# Designing a minibinder for an HTH gntR-type domain-containing protein

Target sequence: MISIDNRSRIPIYEQLINGFKLQIMNGVLLPDEKLPSVRQLAQELTINPNTIQKAYRELEHLGYTYSVPGKGSFVNNIQNEMNKERINMLTETLHKTVQELLFLGLTKEEIIAAIENMRGEHDDNQTE

Starting binder: QEEFSEAQRELIAMFEGNDELFDEAMEYFFRRQEEGDNWYDEEFEEFFRERGMSPEEARKFKELMLEIEREPQ

In silico complex, binder last:
Amino acid sequence: MISIDNRSRIPIYEQLINGFKLQIMNGVLLPDEKLPSVRQLAQELTINPNTIQKAYRELEHLGYTYSVPGKGSFVNNIQNEMNKERINMLTETLHKTVQELLFLGLTKEEIIAAIENMRGEHDDNQTE
Amino acid sequence: QEEFSEAQRELIAMFEGNDELFDEAMEYFFRRQEEGDNWYDEEFEEFFRERGMSPEEARKFKELMLEIEREPQ
């Protein structure tokens, strides 16, 4: 479920795009899975359908989804050439973020632990 | 707490029970806007007729889409 914050300074259009990107990248929406219809999502979120359609077109343009006429929008398989270029750009950003975290006092070990918690984590109850 | 505008409500109601047609019509509208084509040509009317919409419904859809495009976001 995509969550929208009407109080945010981030435009609703951008919140939609970011929300779907996260669901796709985290595996909540799997390859070839169908995105909600524009009409359904507009009703659920009480959002101008035009804004949703615009967001869906951008997701397709970025390569996160593909469209099948008359059937809807579907999650793309992101093992393509665009993925490689995007990975490079994001790796540069990651590098800069890690440098700042180290400056602010995190240890390398703490940063590694944070990464491990992100990628494979599920709440296994208490861990002391 | 936000509500749909009257135009948004009318547009959504036109396609009650047919989410696929709603989305297809929206996609067609956006594609025609990108191409800068005449909105009243035979292709526009034929697209909607083939999908069970009357010429009046096609015109109403276009009018509502243009109205909601002008609304604050």

All structures and binding effects described here are predicted by computation, not measured in a laboratory.

## E20→P

Binder E20, in helix 2, only grazes target G70. How does a rigid, uncharged proline fare in its place?

Result: The design is level in silico with the starting binder, which remains the baseline. P20 rests against G70, and binder M14 gains a backbone hydrogen bond to target R39. Binder I12 and F22 lose their packing on target R39 and P49 respectively, so gains and losses may cancel.

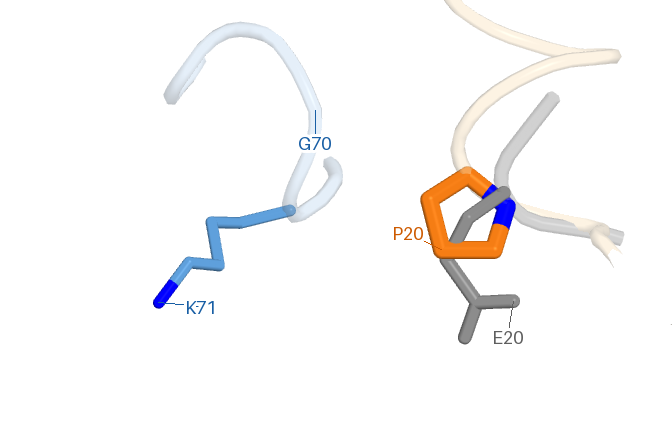
E20→P near target G70 and K71, with the old side chain gray, the new one orange and target residues blue. Here and below, any dashes link polar atoms that lie close in one sampled model; the text counts only contacts that most of the models share.

## F22→I

Binder F22, also in helix 2, lies against target V38, R39 and P49. What happens when its aromatic ring becomes a branched aliphatic group?

Result: This design underperforms the baseline by a wide margin in silico. Of those partners, I22 keeps only R39, and binder I68 loses its hold on target N48. Isoleucine is hydrophobic, but probably too short and too bulky near the backbone to replace the ring.

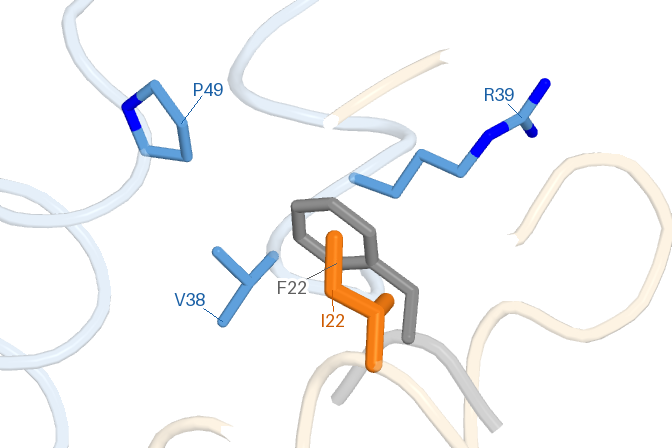
F22→I with target V38, R39 and P49.

## F22→R

Arginine is long and ends in a flat, charged group. Can it stand in for binder F22 against target V38, R39 and P49?

Result: In silico it underperforms heavily, and no reliable bound arrangement emerges. A likely reason is that it brings positive charge to a nonpolar patch, right beside the target's positive R39.

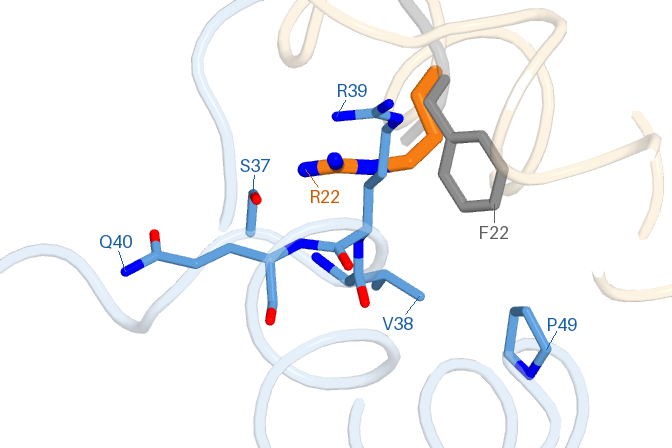
F22→R laid onto the baseline's pose, with target S37, V38, R39, Q40 and P49.

## F22→K

Lysine offers a slender hydrocarbon stem tipped with an amine. How does it do where binder F22 meets target V38, R39 and P49?

Result: The design underperforms severely in silico, and its placement on the target is uncertain. As with arginine, the cost of burying a positive charge near R39 probably outweighs any packing by the stem.

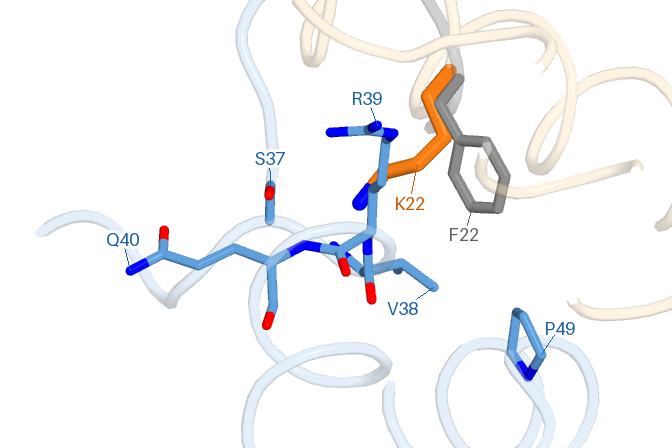
F22→K superimposed on the baseline's pose, with target S37, V38, R39, Q40 and P49.

## E34→D

Binder E34, in helix 2, forms a salt bridge with target R57. What follows from keeping the charge but shortening the side chain by one carbon?

Result: The mutation outperforms the baseline in silico and is carried forward as the new baseline. D34 makes the same salt bridge, so the contacts do not explain the gain. Perhaps the shorter side chain gives up less freedom when it pairs with R57.

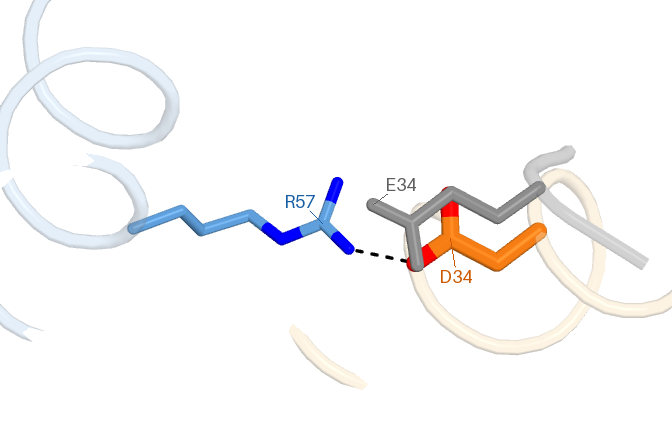
E34→D with target R57.

## F22→M

Methionine is nonpolar, unbranched and flexible. What does it make of the surface that binder F22 covers, target V38, R39 and P49?

Result: The two designs are comparable in silico, and F22 stays. M22 gives up V38 but reaches both R39 and P49, which isoleucine did not. Binder Q8 and L11 also settle on P49, while binder I68 lets go of target N48. Nonpolar reach may matter more here than aromaticity.

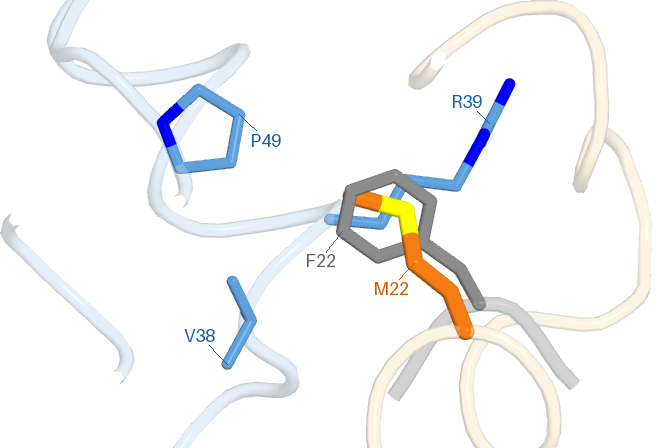
F22→M with target V38, R39 and P49.

## D19→T

Binder D19, in helix 2, touches target S37 and R39, with a hydrogen bond to the serine and a salt bridge to the arginine. How does a neutral threonine compare?

Result: It underperforms in silico, so D19 is retained. T19 touches and hydrogen bonds to R39, but the salt bridge and the S37 contacts are gone. Binder F15 also loses its backbone hydrogen bond to R39. A hydroxyl is probably a poorer partner for this arginine than a carboxylate.

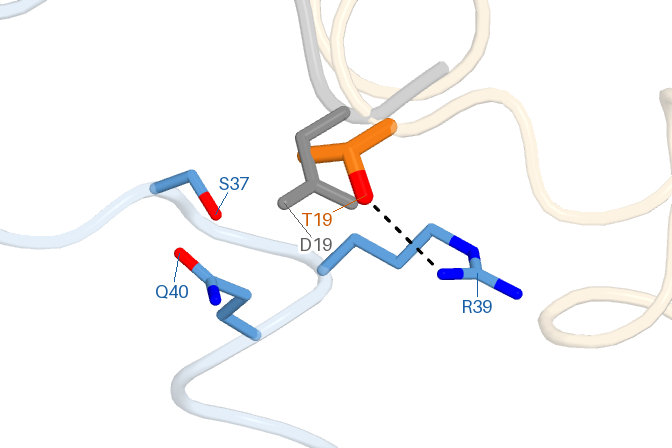
D19→T with target S37, R39 and Q40.

## I12→G

In the baseline, binder I12 in helix 1 presses against target R39 and Q43 and makes a backbone hydrogen bond to R39. What happens with no side chain here?

Result: The design underperforms by a large margin in silico. G12 keeps the hydrogen bond but none of the packing, and binder F15 loses its own bond to R39. New contacts from binder M26 and M65 to target N50 do not compensate. Glycine probably both removes nonpolar cover and loosens the helix.

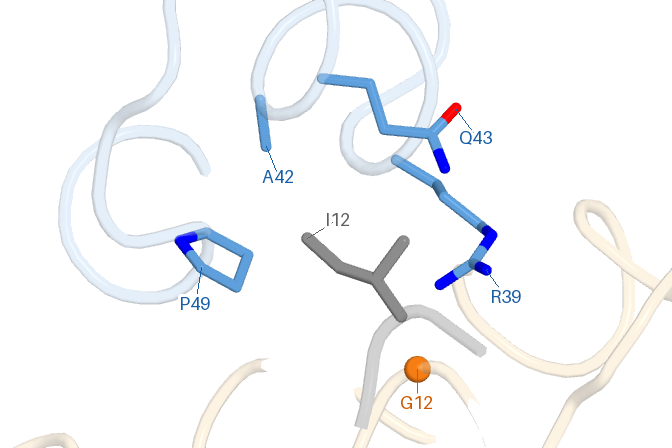
I12→G with target R39, A42, Q43 and P49.

## F22→N

Asparagine is small and polar, but uncharged. How does it suit the place of binder F22, against target V38, R39 and P49?

Result: It underperforms sharply in silico, with no dependable model of the complex. Charge therefore cannot be the only difficulty at this position. A short amide probably leaves the patch uncovered and finds few hydrogen-bond partners there.

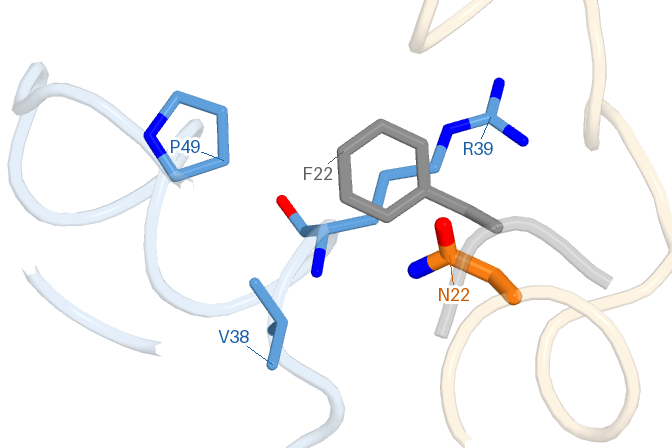
F22→N with target V38, R39 and P49.

## D23→S

Binder D23, in helix 2, sits against target S37 and V38 and hydrogen bonds to the backbone of V38 and R39. What does a smaller, neutral serine change?

Result: The design roughly matches the baseline in silico, and D23 is kept. S23 only brushes S37 and V38, and the backbone bonds disappear. Those bonds seem dispensable, at least when the replacement is small and polar.

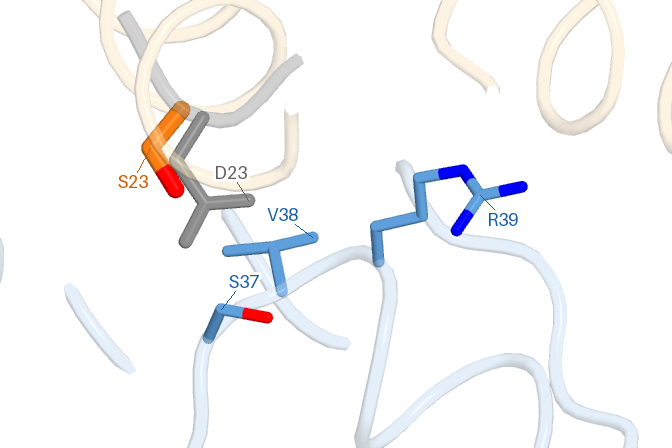
D23→S with target S37, V38 and R39.

## F22→D

Binder F22 touches the positively charged target R39 as well as V38 and P49. How does a negative aspartate fare there?

Result: This mutation underperforms drastically in silico, and the binder cannot be placed with confidence. F22 probably uses R39 as a packing surface, and an opposite charge is no substitute for a large nonpolar group next to valine and proline.

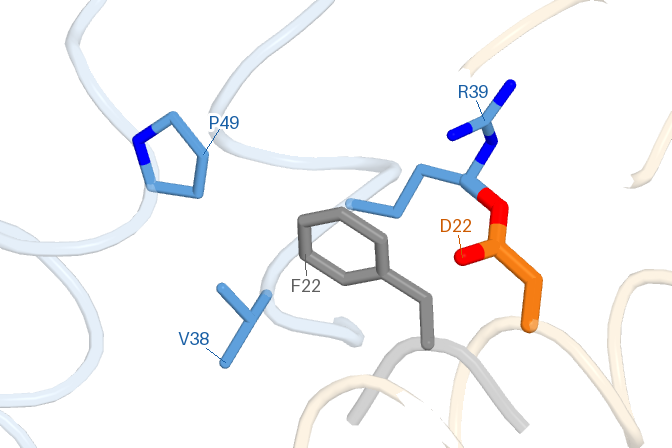
F22→D with target V38, R39 and P49.

## I12→L

Binder I12 contacts target R39 and Q43, with a backbone hydrogen bond to R39. What comes of moving its branch point one carbon outward?

Result: Leucine outperforms isoleucine in silico, and the baseline now carries both L12 and D34. L12 keeps the bond and the packing on R39 but no longer touches Q43, and binder D19 loses its hydrogen bond to target S37. No added contact accounts for the gain. Leucine's stronger preference for helices may help, which would also fit the outcome with glycine.

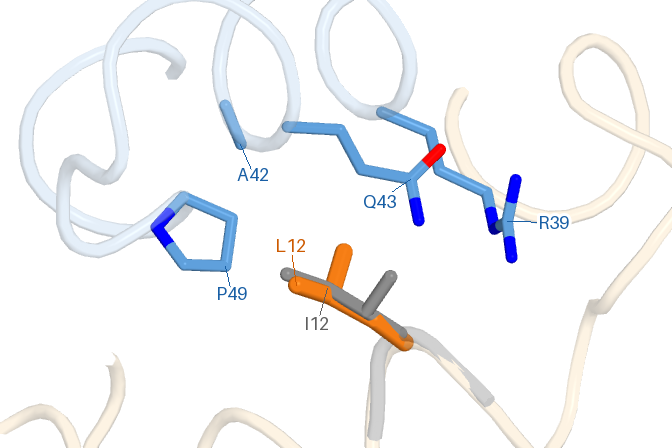
I12→L with target R39, A42, Q43 and P49.

## F22→L

Like phenylalanine, leucine is hydrophobic and branches away from the backbone. How does it compare with binder F22 on target V38, R39 and P49?

Result: The design underperforms in silico, and F22 stays. L22 keeps only R39, while binder F15 and D23 lose hydrogen bonds to that arginine. Like isoleucine, and unlike methionine, leucine misses P49, which suggests that length matters along with hydrophobicity.

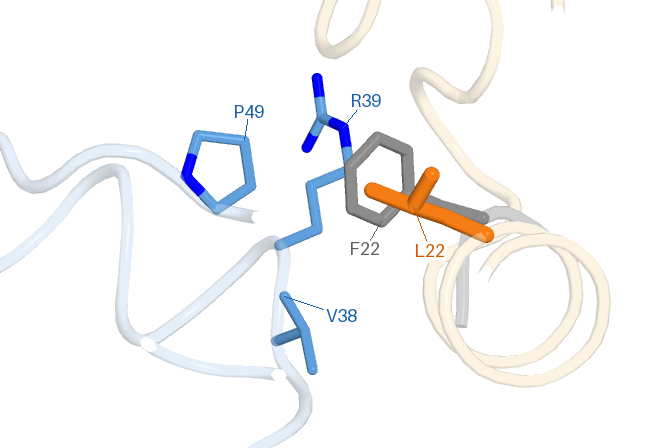
F22→L with target V38, R39 and P49.

## E27→A

Binder E27, in helix 2, makes only glancing contact with target Q53. What is the effect of trimming it to alanine?

Result: There is no clear difference in silico, and the baseline stands. A27 is just as marginal against Q53, so the glutamate probably contributes little to this interface.

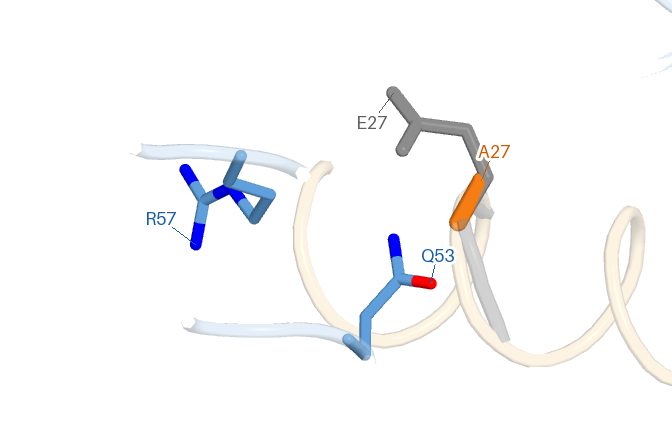
E27→A with target Q53 and R57.

## M65→Q

Binder M65, in helix 4, lies at the fringe of target N50. How does a polar glutamine of similar length behave?

Result: The design is on a par with the baseline in silico and is not adopted. Q65 hydrogen bonds to N50, as two amides readily can, and binder L12 and M26 gain packing on target P49 and N50 respectively. However, binder I68 loses its contacts with target N48 and P49, which may offset the gains.

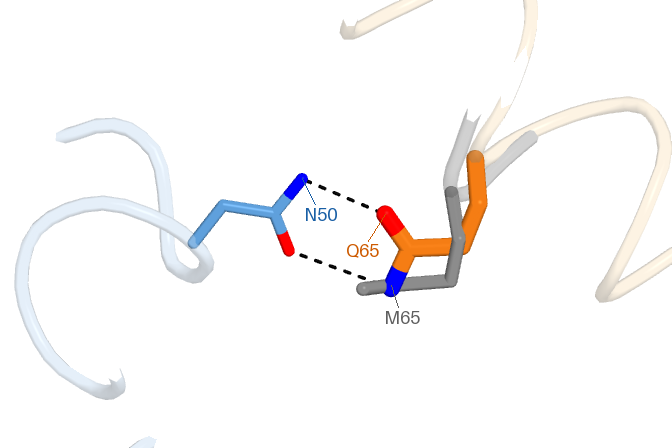
M65→Q with target N50.

## F4→L

Binder F4, in a loop near the N terminus, spreads across target A42, Q43, T46 and I47. What does a smaller hydrophobic residue do here?

Result: In silico the outcome is essentially unchanged, so F4 remains. L4 keeps T46 and I47, binder L12 picks up A42, and binder E2 adds a backbone hydrogen bond to T46. Neighbors seem to make up for the missing ring.

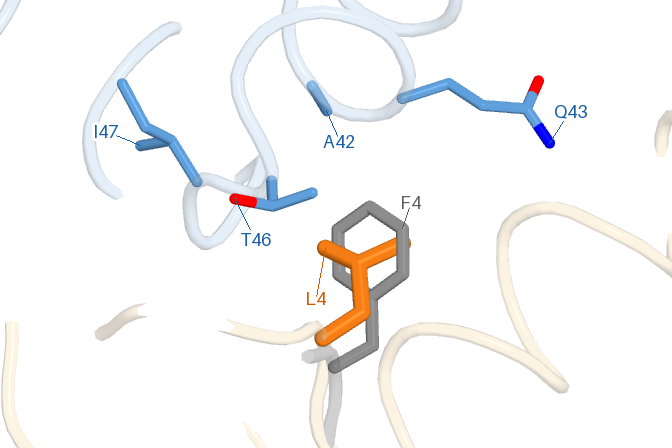
F4→L with target A42, Q43, T46 and I47.

## D23→L

Binder D23 nestles against target S37 and V38, bonding to the backbone of V38 and R39. How does a larger, nonpolar leucine fare?

Result: It underperforms by a long way in silico and is set aside. L23 lies against target G70 and K71 instead, while binder E20 gains a salt bridge to K71 and binder E27 a hydrogen bond to the backbone of G70. Serine also gave up the aspartate's bonds, at no clear cost, so the likelier problem is greasy bulk beside polar backbone groups, which may shift helix 2.

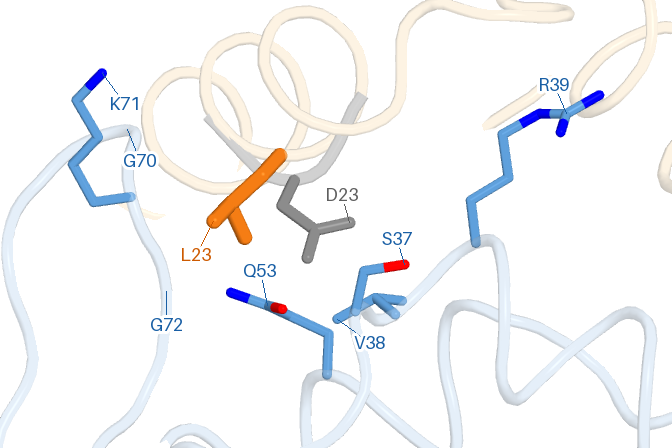
D23→L with target S37, V38, R39, Q53, G70, K71 and G72.

## E24→D

Binder E24, in helix 2, only skims target G70 in the baseline. What does shortening this acid do?

Result: The design ties with the baseline in silico, and E24 is kept. D24 hydrogen bonds to the backbone of G70, and binder E20 moves against the same glycine. These contacts probably add little because they lie at the rim, where water competes for polar groups.

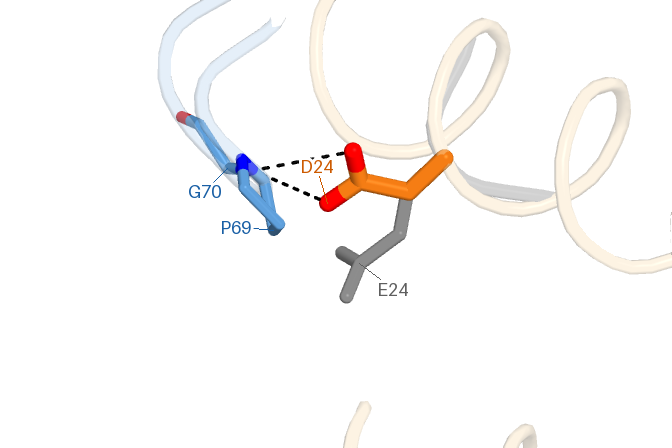
E24→D with target P69 and G70.

## What the target wants from a binder

The best design combines E34→D and I12→L. It outperforms the starting binder in silico, and its interface is predicted with confidence.

Final binder: QEEFSEAQRELLAMFEGNDELFDEAMEYFFRRQDEGDNWYDEEFEEFFRERGMSPEEARKFKELMLEIEREPQ

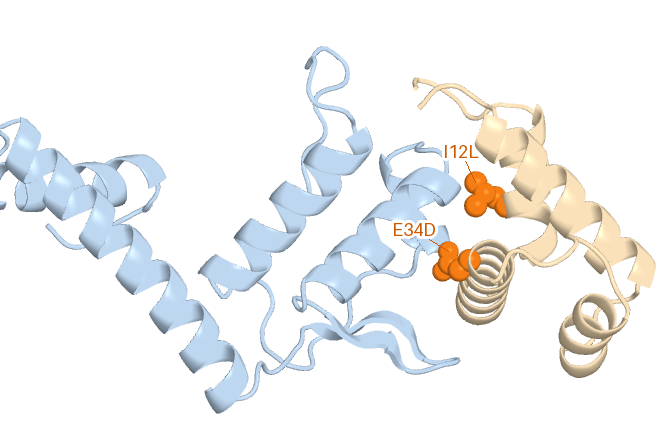
The final complex, with the target pale blue, the binder pale orange and the side chains that differ from the start as orange spheres.

The predictions favor a binder that surrounds target R39 and covers the adjoining V38 and P49. Binder position 22 needs a large nonpolar side chain with reach: phenylalanine, or methionine about equally. Position 12 does best with leucine against R39, and position 19 favors aspartate, which pairs with that arginine's charge. Position 23 suits a small polar residue, aspartate or serine, beside target S37 and V38. At position 34, aspartate is preferred to glutamate opposite target R57.

Binder F4 covers target A42, Q43, T46 and I47, though leucine serves about as well. Binder Q8, F15, M26, F30 and I68 complete the modelled interface, with F30 lying across target N50, Q53, K54 and R57, but none of these five was mutated, so their preferences are unknown. Binder positions 20, 24, 27 and 65 tolerate the substitutions tried, and extra contacts there bring no clear predicted benefit.

The predictions argue against charged, polar or shorter branched residues at binder position 22, glycine at 12, trading the charge at 19 for threonine, and nonpolar bulk at 23.